Reshaping a nanobody against a bacterial cold shock-like protein

The starting design is a 125-residue nanobody modelled with all three of its binding loops, CDR1, CDR2 and CDR3, against a bacterial cold shock-like protein. All structures here, and all verdicts on whether binding gains, loses or holds, come from computation rather than measurement.

Target: MLDVLTKQTKSNHMMTGTIKTLTDKGYGFIAREGEAKDLFFHSKELVDVTFEELKIGDVVSFELVQSEKGPAATQVSRA

Starting nanobody: DVQLVESGGGSVQAGGSLRLSCAASGKGFYLDVMGWFRQAPGKEREGVAAGIWFKGRTYYADSVKGRFTVSLDNAENTVYLQMNSLKPEDTALYYCAAHVILVGGGEVTAEEWYWGQGTQVTVSS

Predicted starting complex, target first:
Amino acid sequence: MLDVLTKQTKSNHMMTGTIKTLTDKGYGFIAREGEAKDLFFHSKELVDVTFEELKIGDVVSFELVQSEKGPAATQVSRA
Amino acid sequence: DVQLVESGGGSVQAGGSLRLSCAASGKGFYLDVMGWFRQAPGKEREGVAAGIWFKGRTYYADSVKGRFTVSLDNAENTVYLQMNSLKPEDTALYYCAAHVILVGGGEVTAEEWYWGQGTQVTVSS
């Protein structure tokens, strides 16, 4: 029961976008269709990919979250 | 915004070991680089060891290579310095330093260095 619930509880905020900016300090921004403002992500939120493997233009899947830091992407992986 | 708190300093005999730790706390930040500097009386401050947070790459002063090990704990926002085979010339005030990325409203608002208060290490012969 717990294992099934854990494996099935993917976020309701799963979205896709493209890598727009990658900095040399381990953070970047994701462009989303229909959104004027790019979405911040930090390398600590990457899943199954390293920051060094990402390229500008890569399509990624992620959760949108809101925090005291503002909107950001988490659970960021290759789409 | 960010505070760095060092611990683990103290007095040991030559050949002994100490482990320093430094925890970063605060809101709205991510760690970029974290490491250790030291200053002995009458000397200029010098870099000892550091790590790049997202790459995990480490750097050491020549004088400590093979004796000191820096490590990073992402879960605790903490850098450690394991100091082995200590010598009297390692006696100094050891400072933690961190380069951080400040984030608010989904934007990077600053990238700044923060420093701890220092922790004394004394190695007697």

Numbering is sequential along each chain. The nanobody's Tyr30, Ile101, Val103 and Val108 cover an aromatic patch formed by target strand residues Tyr27, Phe40 and His42. Its Phe54 lies between target Phe51 and the Lys25 loop, while its Gly105 and Gly106 hydrogen-bond to the backbone of target Lys69. Each round alters the template, meaning the best design so far, and substituted residues are always the nanobody's.

Round 1. What follows from isoleucine in place of Phe54 in CDR2 and alanine in place of Gly106 in CDR3?

Prediction: The pair is computed to be strongly unfavorable, and no reliable pose emerges. Isoleucine removes the ring that met target Phe51, while alanine may restrict the backbone that bonded to target Lys69. Either could be responsible.

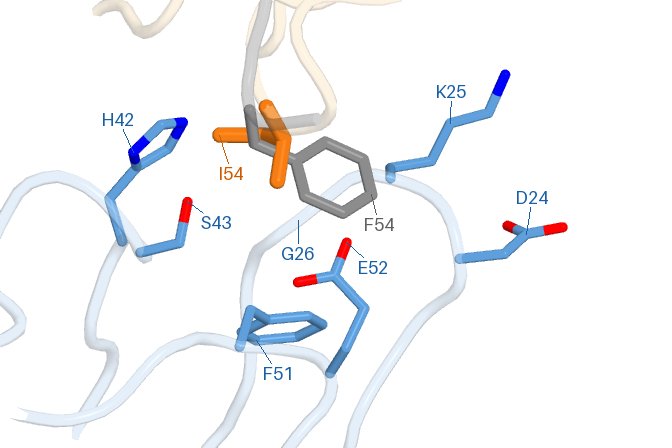
Isoleucine in place of Phe54 near target Lys25 and Phe51, with the old side chain gray, the new orange and the target blue. Only one of the repeated predictions is pictured each time, with dashes for its possible hydrogen bonds; some don't hold up in repeat predictions, and the text doesn't count them.

Round 2. What about glutamine in place of Gly105 and alanine in place of Gly106?

Prediction: Predicted affinity falls sharply, with no dependable placement. Both glycines bonded to the backbone of target Lys69, and adding side chains may disfavor the turn that allows this.

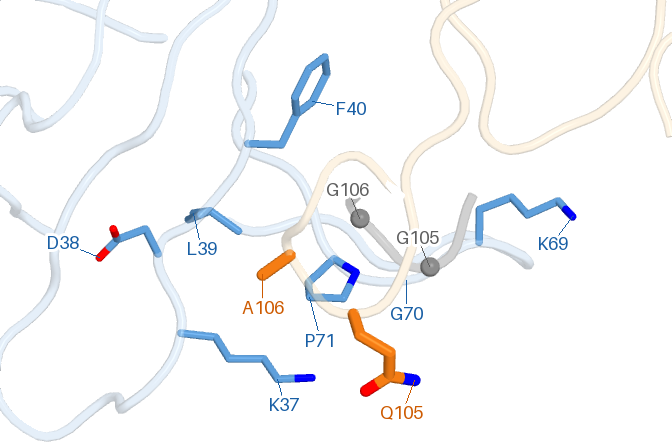
Gln105 and Ala106 replacing glycines near target Lys37 and Lys69.

Round 3. How does the nanobody fare with histidine in place of Asp32 in CDR1 and valine in place of Ile101 in CDR3?

Prediction: Predicted binding is essentially unchanged, so the template stays. Histidine still touches target Lys25, the smaller valine still reaches target Tyr27, and nanobody Lys55 gains contact with target Glu52.

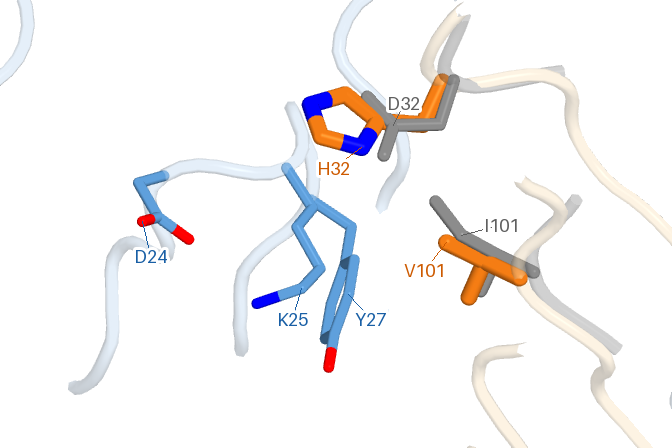
His32 and Val101 replacing aspartate and isoleucine near target Lys25 and Tyr27.

Round 4. What if CDR1 has histidine in place of Gly28 and isoleucine in place of Phe29?

Prediction: The predicted effect is positive, and this becomes the template. His28 rests against target Lys69, which glycine only grazed, and position 29 now brushes target Lys44 instead of Lys69. The nanobody's Leu31 gains a backbone hydrogen bond to target His42 and its Lys55 meets target Glu52, though its Tyr30 leaves target Lys69. The loop seems to settle differently.

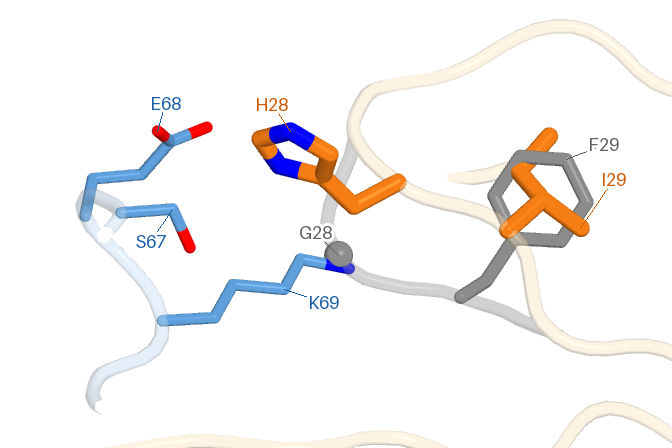
His28 and Ile29 replacing glycine and phenylalanine near target Glu68 and Lys69, with the old binder overlaid on the new pose.

Round 5. What comes of proline in place of Lys55, leucine in place of Ile101 and tyrosine in place of Val108?

Prediction: The variant is far inferior by the score and lacks a trustworthy pose. Lys55 touched target Glu52, and the other two covered target Tyr27. Proline may distort CDR2, or tyrosine may crowd the aromatic patch.

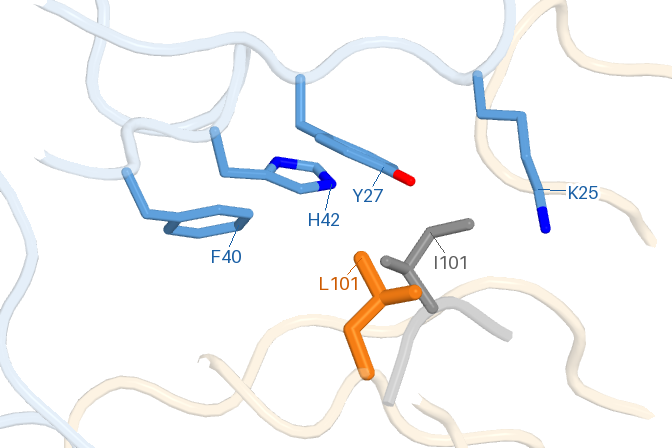
Leucine in place of Ile101 near target Tyr27 and His42.

Round 6. What happens with glycine in place of His28, aspartate in place of Gly105 and glutamine in place of Glu107?

Prediction: These are predicted to impair binding severely. Position 28 loses most of its contact with target Lys69, and position 107 its faint touch on target Lys37. Asp105 keeps the backbone bond to target Lys69, so any cost there lies in something else.

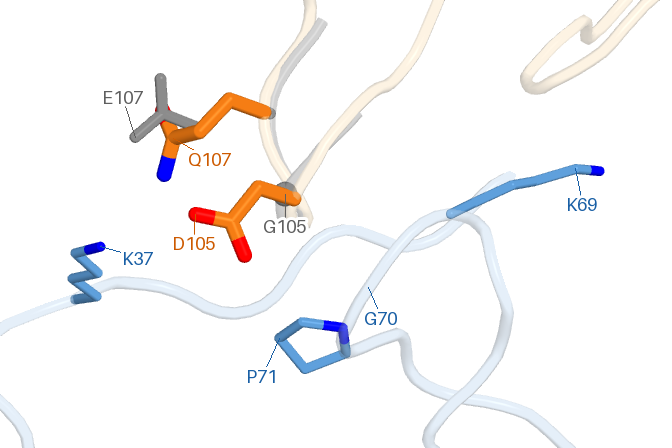
Asp105 and Gln107 replacing glycine and glutamate near target Lys37 and Lys69.

Round 7. How does CDR3 take threonine in place of Ile101 and serine in place of Gly105?

Prediction: The predicted effect is strongly negative. Yet Thr101 still meets target Tyr27, and Ser105 keeps its backbone bond to target Lys69 while adding one to target Lys37. The contacts do not explain the loss.

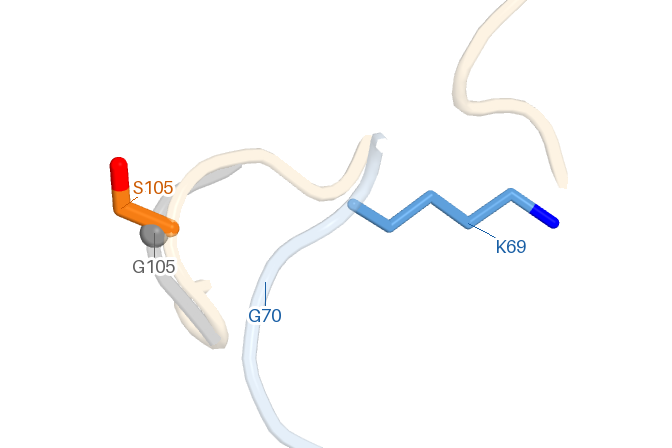
Serine in place of Gly105 near target Lys69 and Gly70.

Round 8. What is the effect of phenylalanine in place of Ile29 and tyrosine in place of Phe54?

Prediction: Predicted affinity falls. Tyr54 keeps the ring's contacts and adds a hydrogen bond to the backbone of target Asp24. However, nanobody Leu31 loses its bond to target His42, suggesting that restoring Phe29 partly undoes the CDR1 rearrangement.

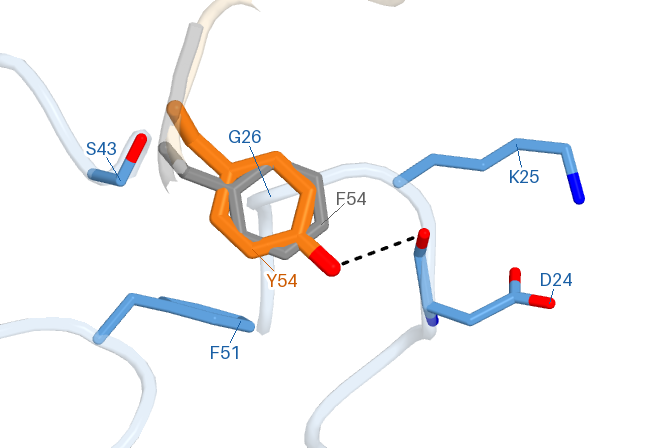
Tyrosine in place of Phe54 near target Asp24 and Phe51.

Round 9. What results from glutamate in place of Asp32, phenylalanine in place of Trp53 and aspartate in place of Glu107, one in each loop?

Prediction: The trio is computed to be favorable and is carried forward. Asp107 forms a salt bridge with target Lys37, which glutamate was scarcely touching. Glu32 stays against target Lys25, although nanobody His99 and Glu111 cease to rest on it, and position 53 has no stable contact before or after. The salt bridge is a plausible cause, but is not isolated.

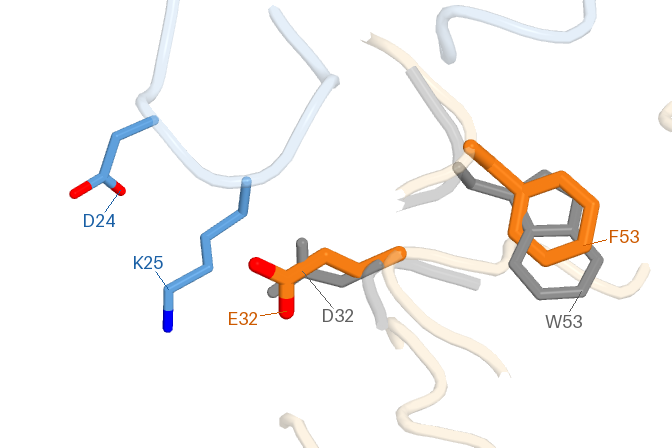
Glu32 and Phe53 replacing aspartate and tryptophan, with target Asp24 and Lys25.

Round 10. What about glutamate in place of Phe54 and isoleucine in place of Asp107?

Prediction: Predicted affinity falls steeply, leaving no convincing pose. Glutamate would put a charge against target Phe51 and near the acidic target Asp24, while isoleucine cannot form a salt bridge with target Lys37.

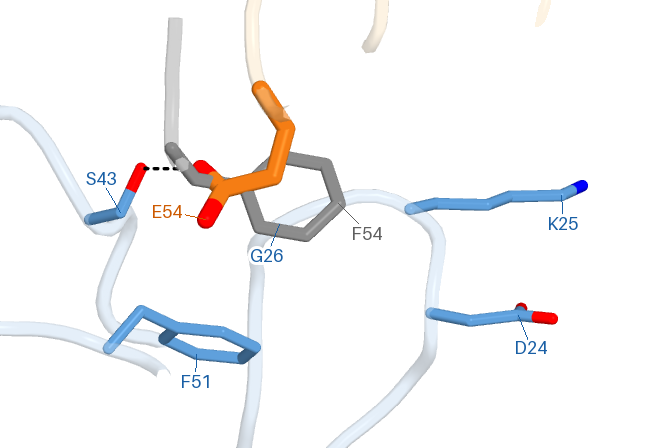
Glutamate in place of Phe54 near target Asp24 and Phe51.

Round 11. What follows from serine in place of Phe54, tyrosine in place of Lys55 and glutamine in place of Gly105?

Prediction: The predicted effect is about neutral, and the template stands. Ser54 retains only target Phe51, but Tyr55 covers both that residue and target Glu52, perhaps standing in for the lost ring. Gln105 preserves the backbone bonds to target Lys37 and Lys69, so glycine is not indispensable here. Nanobody Lys27 and His28 lose backbone bonds to target Lys69.

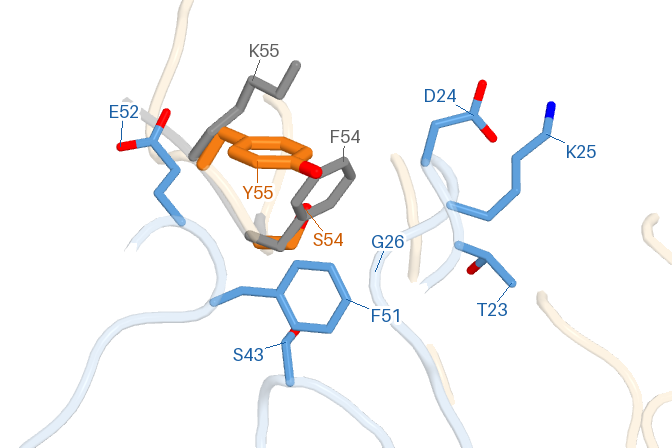
Ser54 and Tyr55 replacing phenylalanine and lysine near target Phe51 and Glu52.

Round 12. What happens with glycine in place of Phe54 and glutamate in place of Gly106?

Prediction: The pair is computed to be highly unfavorable, and its placement is uncertain. The ring against target Phe51 goes with no substitute. As in rounds 1 and 2, a side chain at 106 may also upset backbone pairing with target Lys69.

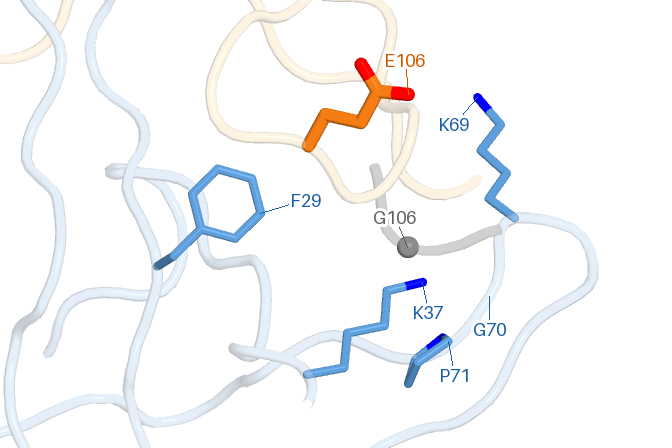
Glutamate in place of Gly106, overlaid on the template's pose near target Lys37 and Lys69.

Round 13. How does CDR3 take glutamine in place of Ile101 and tyrosine in place of Gly104?

Prediction: The pair is predicted to improve binding, and both enter the template. Gln101 still lies against target Tyr27 and adds hydrogen bonds to target His42 and the Lys25 backbone, which isoleucine's side chain cannot make. Tyr104, like glycine, only skims target Lys69, so glutamine seems the likelier contributor. Meanwhile, nanobody His28 shifts from target Lys69 to Glu68, nanobody Tyr30 bonds to target Glu45, and nanobody Ile29 loses a backbone bond to target Lys44.

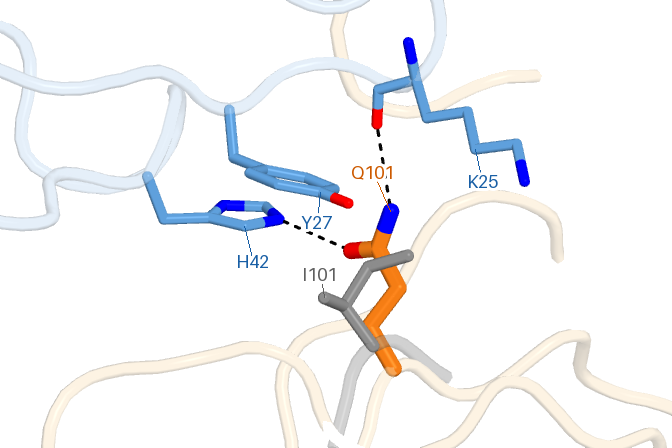
Glutamine in place of Ile101 near target Lys25, Tyr27 and His42.

Round 14. What comes of glutamine in place of Tyr30, aspartate in place of Leu31 and arginine in place of Glu111?

Prediction: The predicted effect is heavily negative, with no reliable pose. Tyr30 spanned target Phe40, His42, Lys44, Glu45 and Lys69, whereas Leu31 hardly reached the target. Arginine reverses the charge that paired with target Lys25. Both the lost ring and the lost salt bridge could matter.

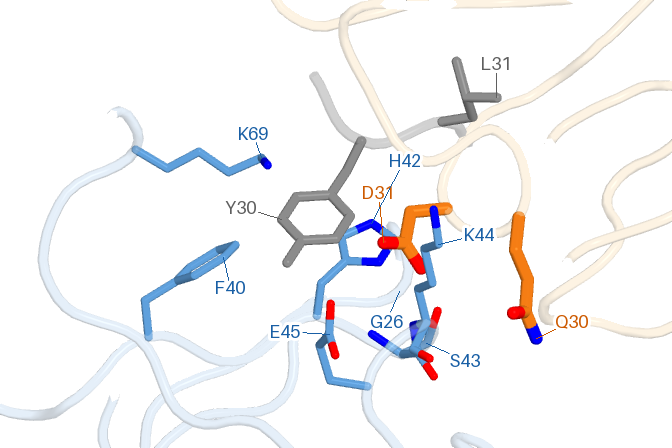
Gln30 and Asp31 replacing tyrosine and leucine, overlaid on the template's pose near target Phe40 and His42.

Round 15. What about aspartate in place of Tyr30 and tyrosine in place of Val108?

Prediction: This design is much inferior by the score and cannot be placed with confidence. Aspartate trades a broad ring for a negative charge near target Glu45. Tyrosine may be too bulky where valine fitted against target Tyr27 and Phe40, consistent with round 5.

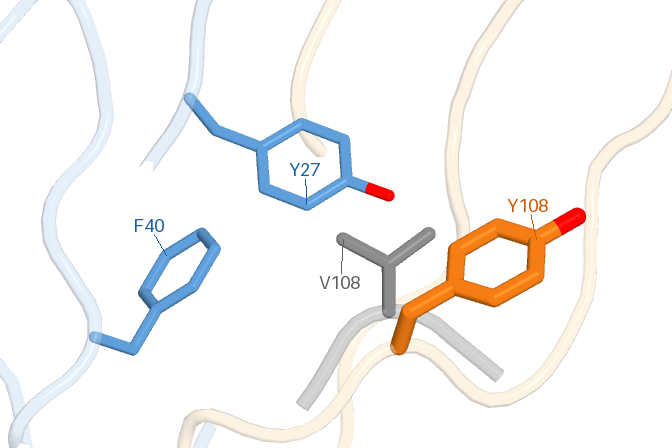
Tyrosine in place of Val108, overlaid on the template's pose near target Tyr27 and Phe40.

Round 16. What results from phenylalanine in place of His28 and glutamine in place of Val103?

Prediction: Predicted affinity falls greatly, and no clear pose appears. Phenylalanine cannot reproduce histidine's hydrogen bond to the backbone of target Glu68, and glutamine brings a longer, polar group to where valine met target Phe40 and Lys69.

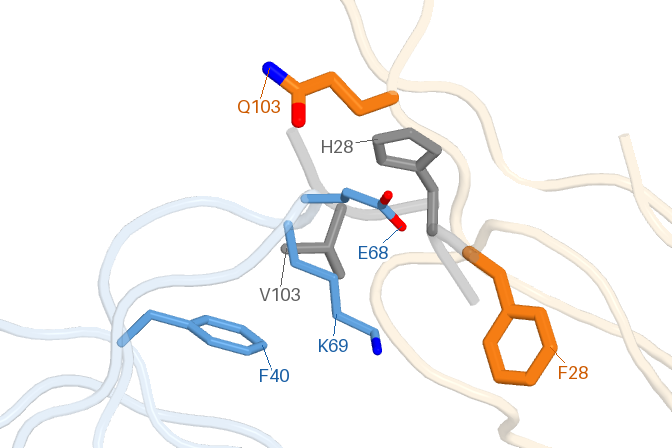
Phe28 and Gln103 replacing histidine and valine, overlaid on the template's pose near target Phe40 and Glu68.

Round 17. What is the effect of arginine in place of Lys55 and threonine in place of Gly105?

Prediction: It is computed to be very unfavorable. Arginine keeps contact with target Glu52, and threonine keeps the backbone bond to target Lys69, but nanobody Lys27 and His28 lose their hold on target Glu68. The harm may therefore be indirect.

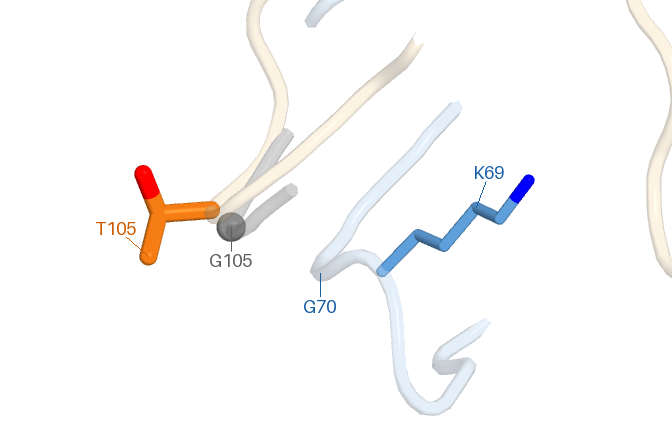
Threonine in place of Gly105 near target Lys69 and Gly70.

Round 18. What happens with arginine in place of Tyr30, arginine in place of Glu32 and proline in place of Gly105?

Prediction: Together they are predicted to impair binding greatly, leaving no credible pose. The arginines bring positive charge toward target Lys44, Lys69 and Lys25. Proline lacks a backbone amide hydrogen and may disrupt the pairing with target Lys69.

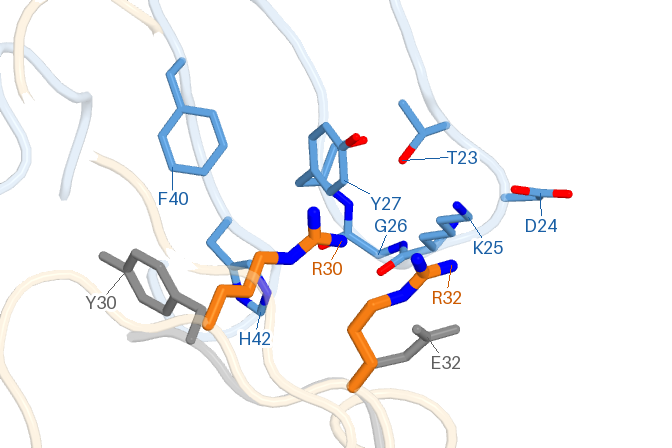
Arginines in place of Tyr30 and Glu32, overlaid on the template's pose near target Lys25, Phe40 and His42.

Round 19. What follows from glycine in place of His28 and serine in place of Phe54?

Prediction: The predicted effect is strongly negative, and the pose is unresolved. Glycine gives up the side chain that held target Glu68. Unlike in round 11, Ser54 has no neighboring Tyr55 to cover target Phe51.

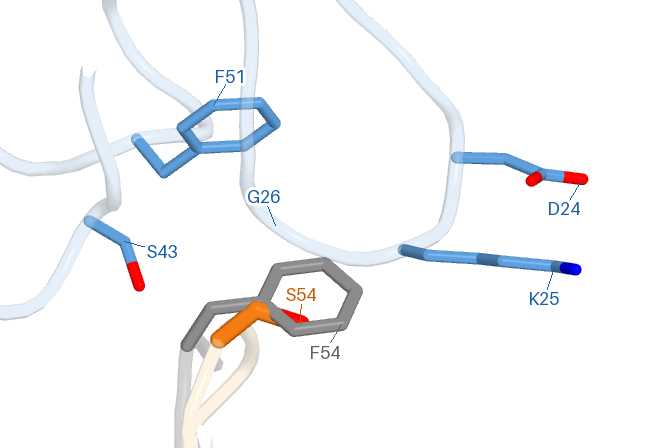
Serine in place of Phe54, overlaid on the template's pose near target Lys25 and Phe51.

The best design is that of round 13, far superior to the start by the score and with a confidently modelled interface. It carries His28, Ile29, Glu32, Phe53, Gln101, Tyr104 and Asp107.

Final nanobody: DVQLVESGGGSVQAGGSLRLSCAASGKHIYLEVMGWFRQAPGKEREGVAAGIFFKGRTYYADSVKGRFTVSLDNAENTVYLQMNSLKPEDTALYYCAAHVQLVYGGDVTAEEWYWGQGTQVTVSS

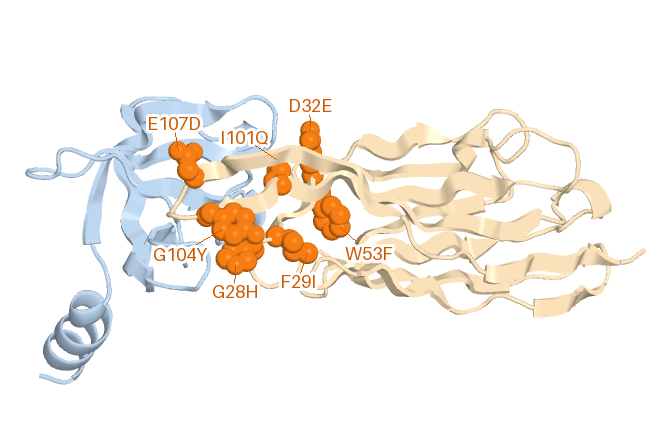
The final complex, with the target pale blue, the nanobody pale orange and side chains that differ from the start as orange spheres.

Because substitutions always came in groups, preferences at single positions are inferences. The predictions favor covering the target's aromatic patch with a broad ring at nanobody position 30, compact hydrophobic side chains at 103 and 108, and a glutamine at 101 that both packs and hydrogen-bonds. They favor an aromatic ring against target Phe51, from position 54 or perhaps 55, and histidine at 28 beside target Glu68. Acidic residues suit the target's lysines, notably Glu111 opposite target Lys25, though the Asp107 salt bridge does not persist in the final model.

Along the backbone of target Lys69, the predictions favor glycine at 106 and, less strictly, at 105, where glutamine is tolerated in one combination. They argue against stripping the rings from 30 or 54 without a substitute, enlarging 103 or 108, and facing the target's lysines with arginine.